Mutating a minibinder against a Lactobacillus N-acetyltransferase

The target was an N-acetyltransferase from Lactobacillus, with this sequence: MYNPQDPHQFFETYDNNDVLVCRWTMDQIDRKDGTVWVMNHFFFVPTEDSKKSMPRLLDDEMDTVLDIAKESGYPIWPLDPLIIDYFEKHPEFHQIWYHRPFKR

The starting design was a 93-residue minibinder: MKKLSLKSEDGVVYDFIEDNGEYSLEISNPDGSGPYVHELDENEYLLLIAYSMGLKTKEEALEAIETMSLNGVPAFEIKAPNGERYEVTFEEN

A model of the two together, with the target as the first chain:
Amino acid sequence: MYNPQDPHQFFETYDNNDVLVCRWTMDQIDRKDGTVWVMNHFFFVPTEDSKKSMPRLLDDEMDTVLDIAKESGYPIWPLDPLIIDYFEKHPEFHQIWYHRPFKR
Amino acid sequence: MKKLSLKSEDGVVYDFIEDNGEYSLEISNPDGSGPYVHELDENEYLLLIAYSMGLKTKEEALEAIETMSLNGVPAFEIKAPNGERYEVTFEEN
Repeated sequence: MYNPQDPHQFFETYDNNDVLVCRWTMDQIDRKDGTVWVMNHFFFVPTEDSKKSMPRLLDDEMDTVLDIAKESGYPIWPLDPLIIDYFEKHPEFHQIWYHRPFKR
Repeated sequence: MKKLSLKSEDGVVYDFIEDNGEYSLEISNPDGSGPYVHELDENEYLLLIAYSMGLKTKEEALEAIETMSLNGVPAFEIKAPNGERYEVTFEEN
């Protein structure tokens, strides 16, 4: 559950057999130019139960991330490659994307 | 050049690089996608290292880097707050 007063957020999602399929953290880091959420420690492994719904599950988790950025007013710095790829492919995240990487 | 590498259990590699006063973070997937390259200032470099290694401040991160640079350190393992393990290596040339 998101608590806007807590600078350290931890999220988990389980399938119908109570097997963990997704987890991540979001932690505020204070910088000279403002506070940002660092999003890392991402785990996203579909089970047989959740395999068909995996794309929708990721979309739902990222909607939660987007809502947190909007409610807090702080941008997101994703450090997980899956999430970086997601942000690249979904333009609605570009407005809250802190410190976009480049590829070599 | 100094390179601090954290390798996750899933094989993702986070390379924190300092080279001639330029700082970067490179994130590599085991499947060959990447590296994703973030150009950093020194403050970002130290803060992310502190965060990733479970240190409290960027000053502690700087002290850790200096200690590894002075003494040479074999690879070691750390445990992130979520329980995930990272293999840490340090290179300097």

All structures and binding effects described here were computed, and none was measured.

In the starting model, the binder's fourth strand, including Tyr36 to Glu39, lay along the target's C-terminal loop and made backbone hydrogen bonds with it. Binder residues His38, Leu40, Glu44 and Leu48 gathered around target Trp77, while binder Val12, Tyr14, Ile27 and Asn29 covered the patch formed by target Leu79 and Pro81. Salt bridges joined binder Asp41 and Glu44 to target Arg31, and binder Glu26 to target Arg104. Elsewhere, binder Tyr51 reached target Thr25, Asp27 and Ile29, and binder Asn82 and Tyr86 met target His41. Each step below mutated the running best and was compared with it.

1. L40K made the design a far poorer predicted binder. Leu40, in the loop after the binder's fourth strand, had rested against target Trp77. The variant could not be placed reliably on the target, so its contacts were unknown. A likely cost was bringing a charged group, which prefers water, to a site where leucine had covered an aromatic ring.

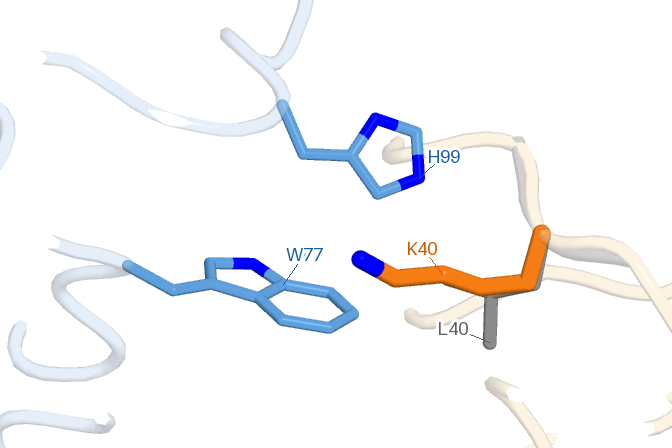
L40K, laid onto the earlier design's pose, with the old side chain in gray, the new one in orange, and target Trp77 and His99 in blue. Only one of the repeated predictions is pictured each time, with dashes for its possible hydrogen bonds; a bond that most other predictions lack is treated as absent in the text.

2. With Y14V, predicted affinity decreased. From the second strand, binder Tyr14 had lain against target Leu79 and hydrogen-bonded to its backbone and to target Asn40. No trustworthy binding arrangement emerged for the variant. Valine is short and has no polar side-chain group, so it probably lacked both the reach and the chemistry for this site.

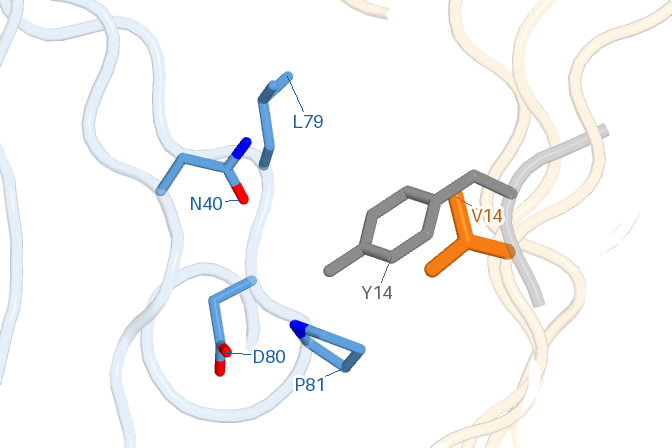
Y14V beside target Asn40, Leu79, Asp80 and Pro81.

3. The double mutation E39Y+E44Y ranked far worse. Binder Glu39 had touched target Phe102 and bonded through its backbone to target His99. Glu44, on the binder's first helix, had paired with target Arg31, leaned on Trp77 and hydrogen-bonded to Tyr98. The variant's position was uncertain. Losing the salt bridge was a plausible cause, but this step could not separate the mutations.

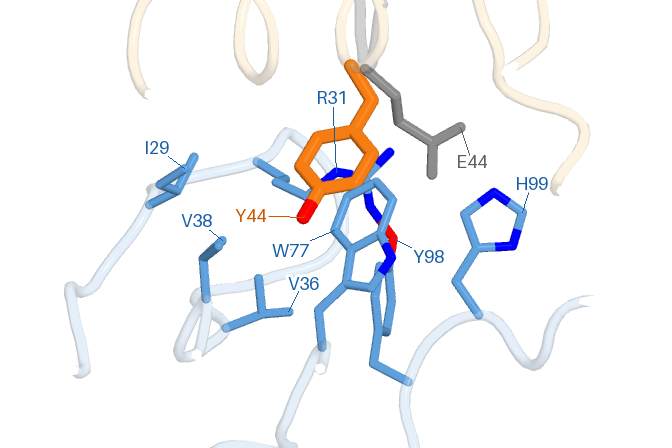
E44Y, laid onto the earlier design's pose, near target Arg31, Trp77 and Tyr98.

4. L48A caused a large decrease in predicted affinity. Leu48 had extended from the binder's first helix to target Trp77, and the alanine variant had no dependable placement. Trimming leucine to a methyl group presumably left a gap in the nonpolar cover over the tryptophan.

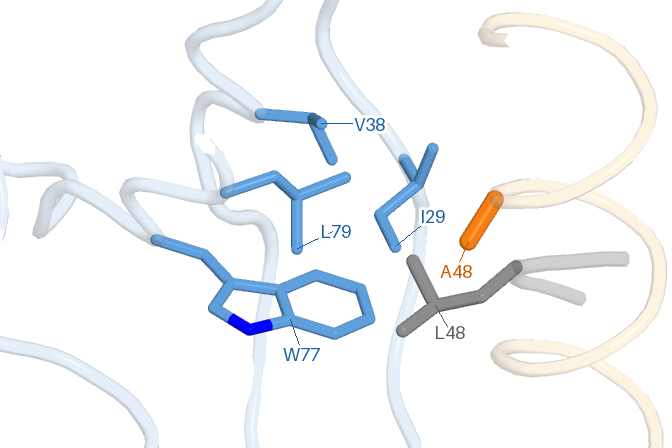
L48A with target Ile29, Val38, Trp77 and Leu79.

5. V37L gave a poorer predicted binder. Binder Val37 had shared a backbone hydrogen bond with target Phe102 and nestled against that residue and Arg104. The model did not settle on an arrangement for the variant. Valine branches at its beta carbon, which favors an extended strand, and leucine may have supported this backbone pairing less well.

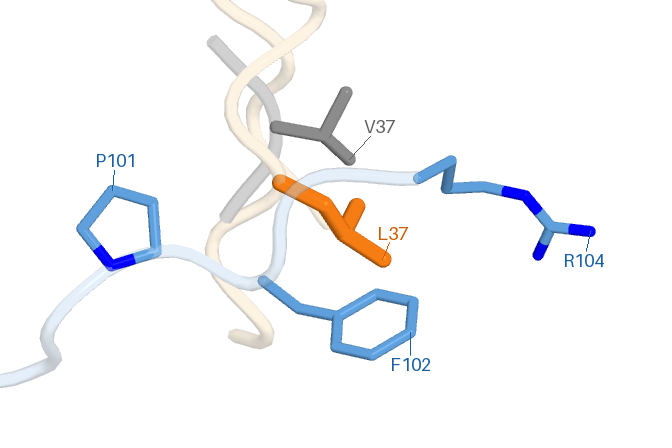
V37L alongside target Pro101, Phe102 and Arg104.

6. The modelled interface improved with G34E, which was carried forward. Gly34, in a binder loop, had made no lasting target contact, whereas Glu34 formed a backbone hydrogen bond to target Lys103. Farther away, binder Tyr51 and Ala80 gained contact with target His41, and binder Asn82 gained a backbone hydrogen bond to target Arg23. An acidic residue may have suited the target's basic tail, although Glu34 formed no salt bridge.

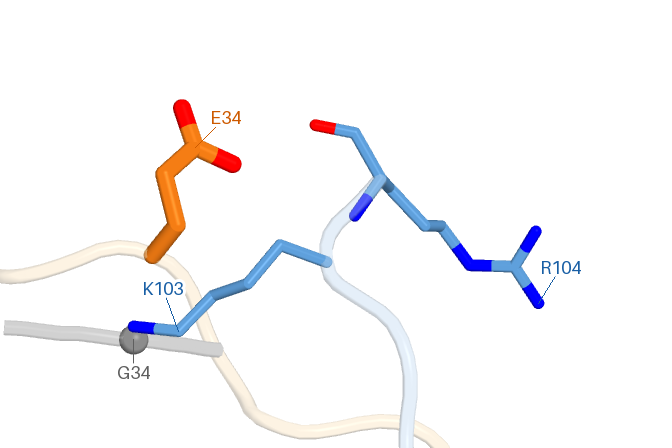
G34E near target Lys103 and Arg104.

7. Adding N43D increased predicted affinity, and the running best now held G34E+N43D. On the binder's first helix, Asn43 had only grazed target Asp30. Aspartate, nearly the same shape but negatively charged, formed a salt bridge with target Arg31, and binder Leu48 gained contact with target Leu79. The benefit probably came from reinforcing the acidic cluster of binder Asp41 and Glu44 around the arginine.

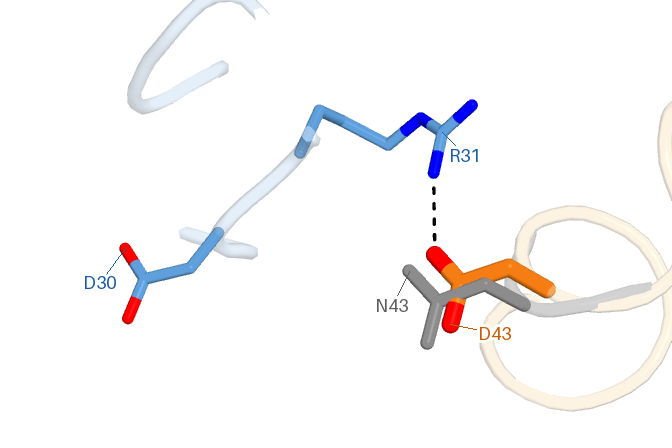
N43D beside target Asp30 and Arg31.

8. Y36D ranked far worse than the running best. Binder Tyr36 had fitted among target Pro81, Ile84, Pro101 and Lys103 and hydrogen-bonded to Glu88. Aspartate kept the Pro101 contact and made a salt bridge with Lys103, but binder Tyr14 lost its hold on target Leu79, and binder Tyr86 its hydrogen bond to target His41. A new charge pair apparently could not replace a ring spanning separate target segments.

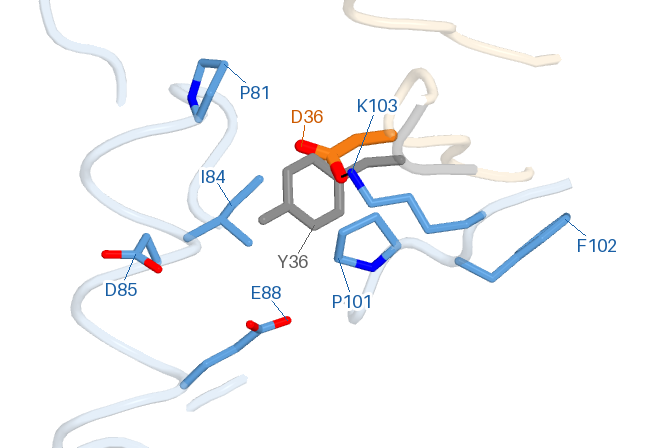
Y36D among target Pro81, Ile84, Glu88, Pro101 and Lys103.

9. Predicted affinity decreased sharply with E44R. Binder Glu44 had lain against target Trp77 and formed a salt bridge with Arg31, and the variant could not be positioned with confidence. Reversing the charge would be expected to turn attraction to Arg31 into repulsion. Together with step 3, this suggested a need for an acid here.

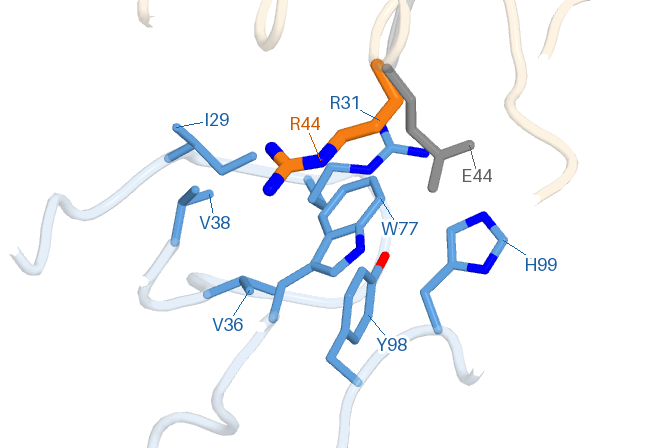
E44R, laid onto the earlier design's pose, near target Arg31, Trp77 and His99.

10. With Y36G, the modelled interface deteriorated greatly. Glycine merely brushed target Pro101, Phe102 and Lys103, giving up the tyrosine's contacts with target Pro81, Ile84 and Glu88. Binder His38 gained a hydrogen bond to target His99, while binder Tyr14 again lost its bond to the target Leu79 backbone. Since both aspartate and glycine fared badly, the missing ring was the likeliest common cause.

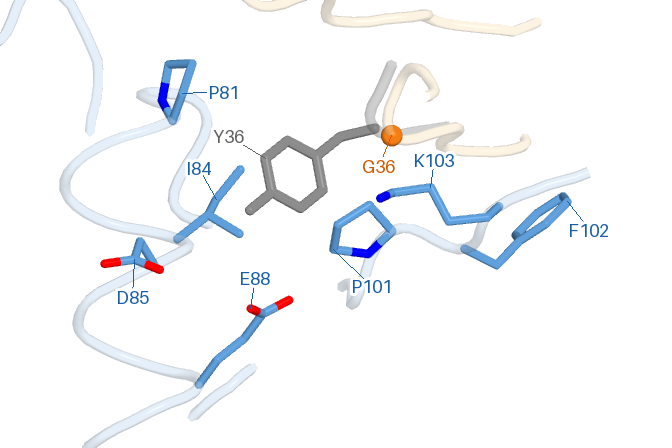
Y36G with target Pro81, Ile84, Pro101, Phe102 and Lys103.

11. V12W+S52Q ranked worse. Binder Val12 had sat against target Pro81, but the much larger tryptophan only skimmed target Asp80. At binder position 52, glutamine remained as marginal as serine near target Asn40 and His41, also grazing Leu79. Binder His38 lost its hydrogen bond to the target His99 backbone. Added bulk thus brought no firm contact at either position, though neither mutation could be blamed alone.

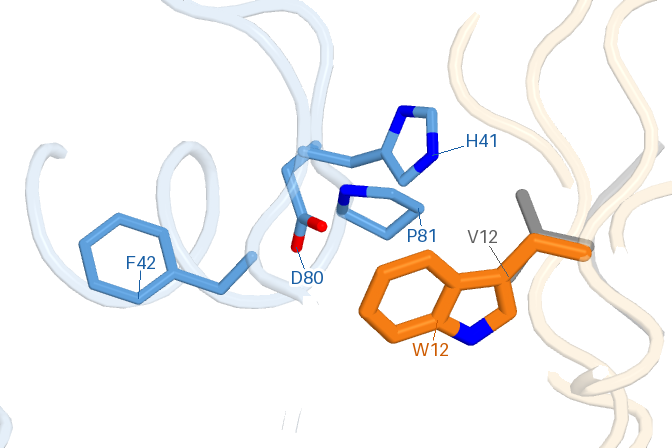
V12W near target His41, Phe42, Asp80 and Pro81.

12. L48W produced a poorer predicted binder. In the running best, Leu48 touched target Val38, Trp77 and Leu79, and tryptophan kept all but Val38. Among other shifts, binder His38 lost its bond to the target His99 backbone, and binder Ala80 left target His41. With alanine also unfavorable, the site seemed to call for a medium-sized nonpolar side chain.

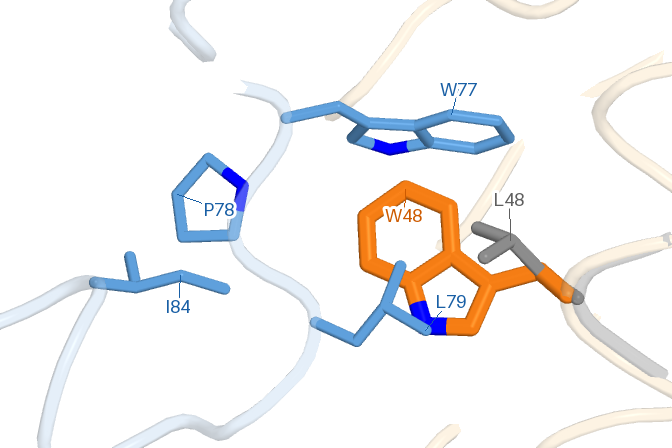
L48W, with the old binder laid onto the new pose, beside target Trp77, Pro78, Leu79 and Ile84.

13. I27F led to a steep decrease in predicted affinity. From the third strand, binder Ile27 had covered target Leu79 and Pro81, and phenylalanine kept these contacts while reaching Ile84. However, binder Tyr14 no longer rested on target Leu79, binder His38 lost a hydrogen bond to target Trp77, and binder Leu48 left target Val38. The larger ring may have gained its contact by displacing its neighbors.

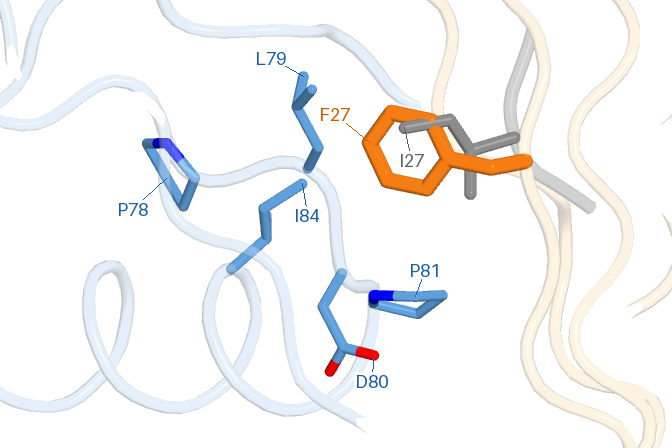
I27F against target Leu79, Pro81 and Ile84.

14. The modelled interface deteriorated greatly with E26A+I27N. Alanine removed the salt bridge from binder Glu26 to target Arg104. Binder Asn27 still touched target Pro81, but traded nonpolar contact with target Leu79 for a hydrogen bond to its backbone, a bond that binder Tyr14 lost. A polar amide may have been ill suited to this greasy patch, though neither mutation was tested alone.

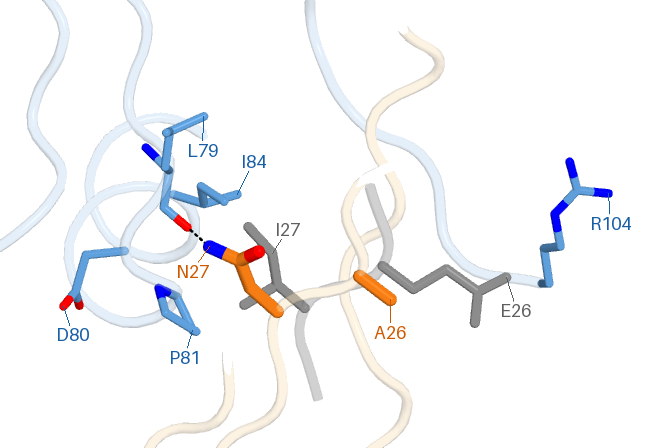
E26A+I27N with target Leu79, Pro81 and Arg104.

15. Y14H+E84T ranked far better, and both mutations joined the running best. Binder His14 preserved the tyrosine's packing and backbone hydrogen bond with target Leu79, but not the bond to Asn40. On the sixth strand, binder Glu84 had scarcely reached target His41 and Phe42; threonine settled against His41 and hydrogen-bonded to its backbone and to target Arg23. A binder loop also engaged, with Glu9 pairing with target Arg23 and touching Phe43, and binder Asp10 bonding to the target Phe44 backbone. Binder Leu48 lost contact with target Val38 and Leu79. The wider polar network plausibly explained the gain, but the credit belonged to the pair.

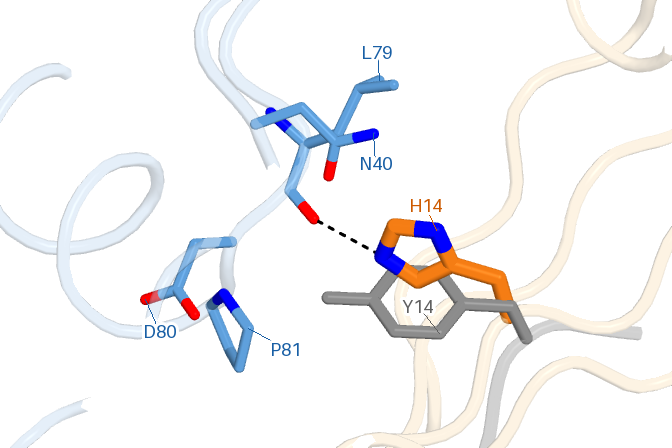
Y14H beside target Asn40, Leu79, Asp80 and Pro81.

16. Y86Q decreased predicted affinity. Tyr86, on the binder's sixth strand, had both pressed against target His41 and hydrogen-bonded to it, whereas glutamine hardly made contact. The salt bridge from binder Glu9 to target Arg23 and the bond from binder Asp10 to target Phe44 also disappeared. A flexible amide probably supported this region less well than a rigid ring.

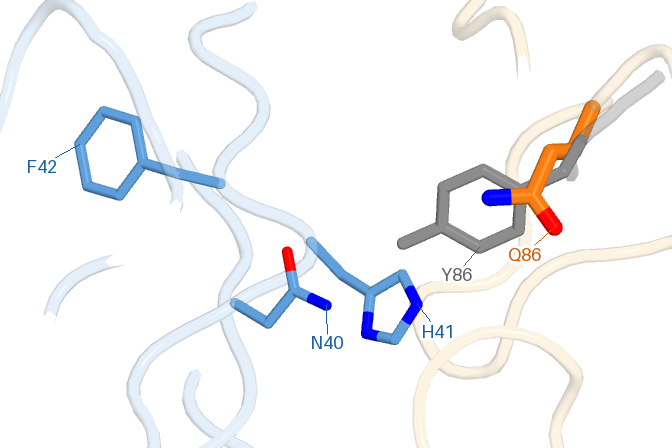
Y86Q near target Asn40, His41 and Phe42.

17. H38Y ranked about the same and was not kept. Binder His38 had lain among target Trp77, His99 and Pro101, hydrogen-bonding to Trp77 and the His99 backbone. Tyrosine gave up the bond to Trp77, added one to the target Pro78 backbone, and also reached target Leu79, Ile84 and Arg100. The contacts did not explain why this broader footprint brought no benefit.

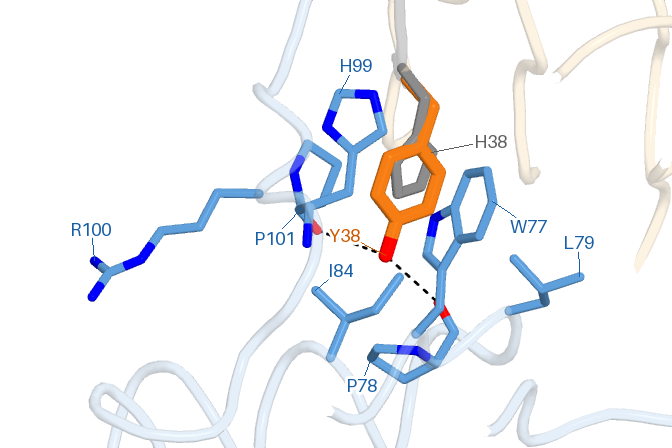
H38Y among target Trp77, Pro78, Leu79, His99 and Pro101.

18. Predicted affinity was essentially unchanged by E26I, so the running best stood. Isoleucine on the third strand made no persistent target contact, removing the salt bridge to target Arg104, and binder Glu34 lost its backbone bond to target Lys103. The salt bridge therefore seemed dispensable, which pointed to I27N as the likelier problem in step 14.

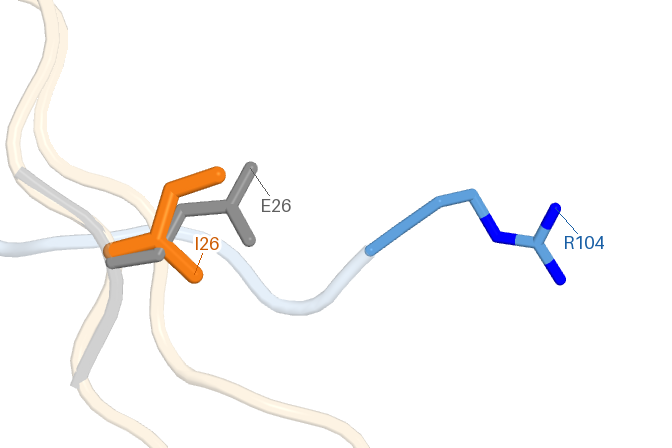
E26I beside target Arg104.

19. V37I gave a comparable predicted binder and was not carried forward. Isoleucine retained the backbone pairing and packing with target Phe102, though not the contact with Arg104. Unlike the leucine of step 5, it shares valine's beta branching, consistent with a preference for that shape on this strand.

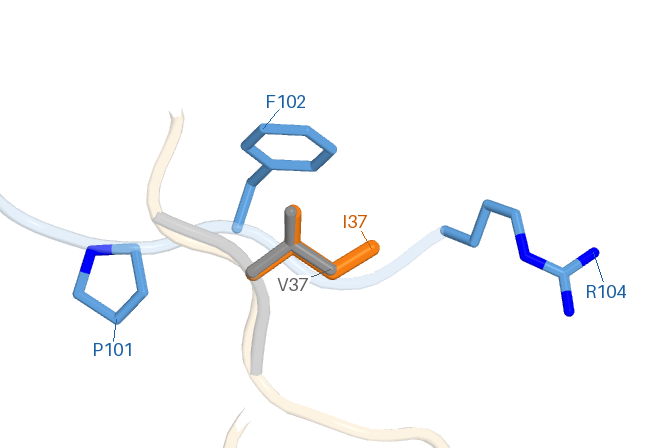
V37I alongside target Pro101, Phe102 and Arg104.

The best design overall carried Y14H+G34E+N43D+E84T, ranked far better than the start and had a confidently predicted interface. Its sequence was: MKKLSLKSEDGVVHDFIEDNGEYSLEISNPDGSEPYVHELDEDEYLLLIAYSMGLKTKEEALEAIETMSLNGVPAFEIKAPNGTRYEVTFEEN

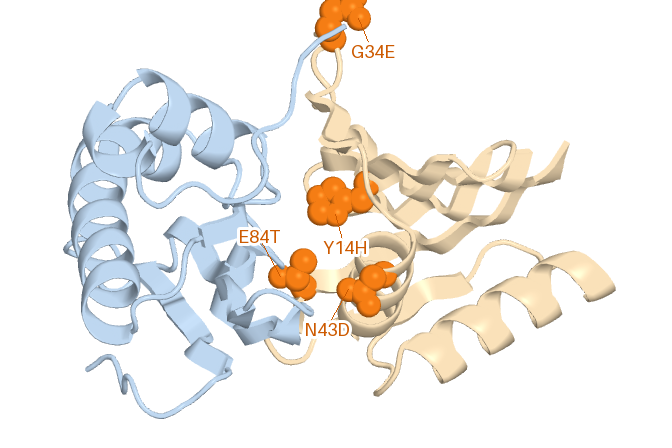
The whole final complex, with the target in pale blue, the binder in pale orange and the side chains that differ from the start as orange spheres.

Against this target, the predictions favored a closely fitted nonpolar center. That meant leucines at binder positions 40 and 48 against target Trp77, isoleucine at binder position 27 over target Leu79 and Pro81, and an aromatic ring at binder position 36 between the target's helix and C-terminal loop. Along that loop, binder position 37 accepted beta-branched valine or isoleucine, and position 38 histidine or tyrosine.

Around this center, the predictions favored acids at binder positions 43 and 44 facing target Arg31, glutamate at binder position 34 near target Lys103, and binder Tyr86 on target His41. Binder His14 and Thr84 were favored as a pair, bonding to the target backbone at Leu79 and His41 respectively. The changes to avoid were introducing charge into the nonpolar center, shrinking its side chains, placing large rings at binder positions 27 or 48, and putting a positive charge opposite target Arg31. Extra contacts alone did not guarantee higher predicted affinity, particularly when existing ones were lost nearby.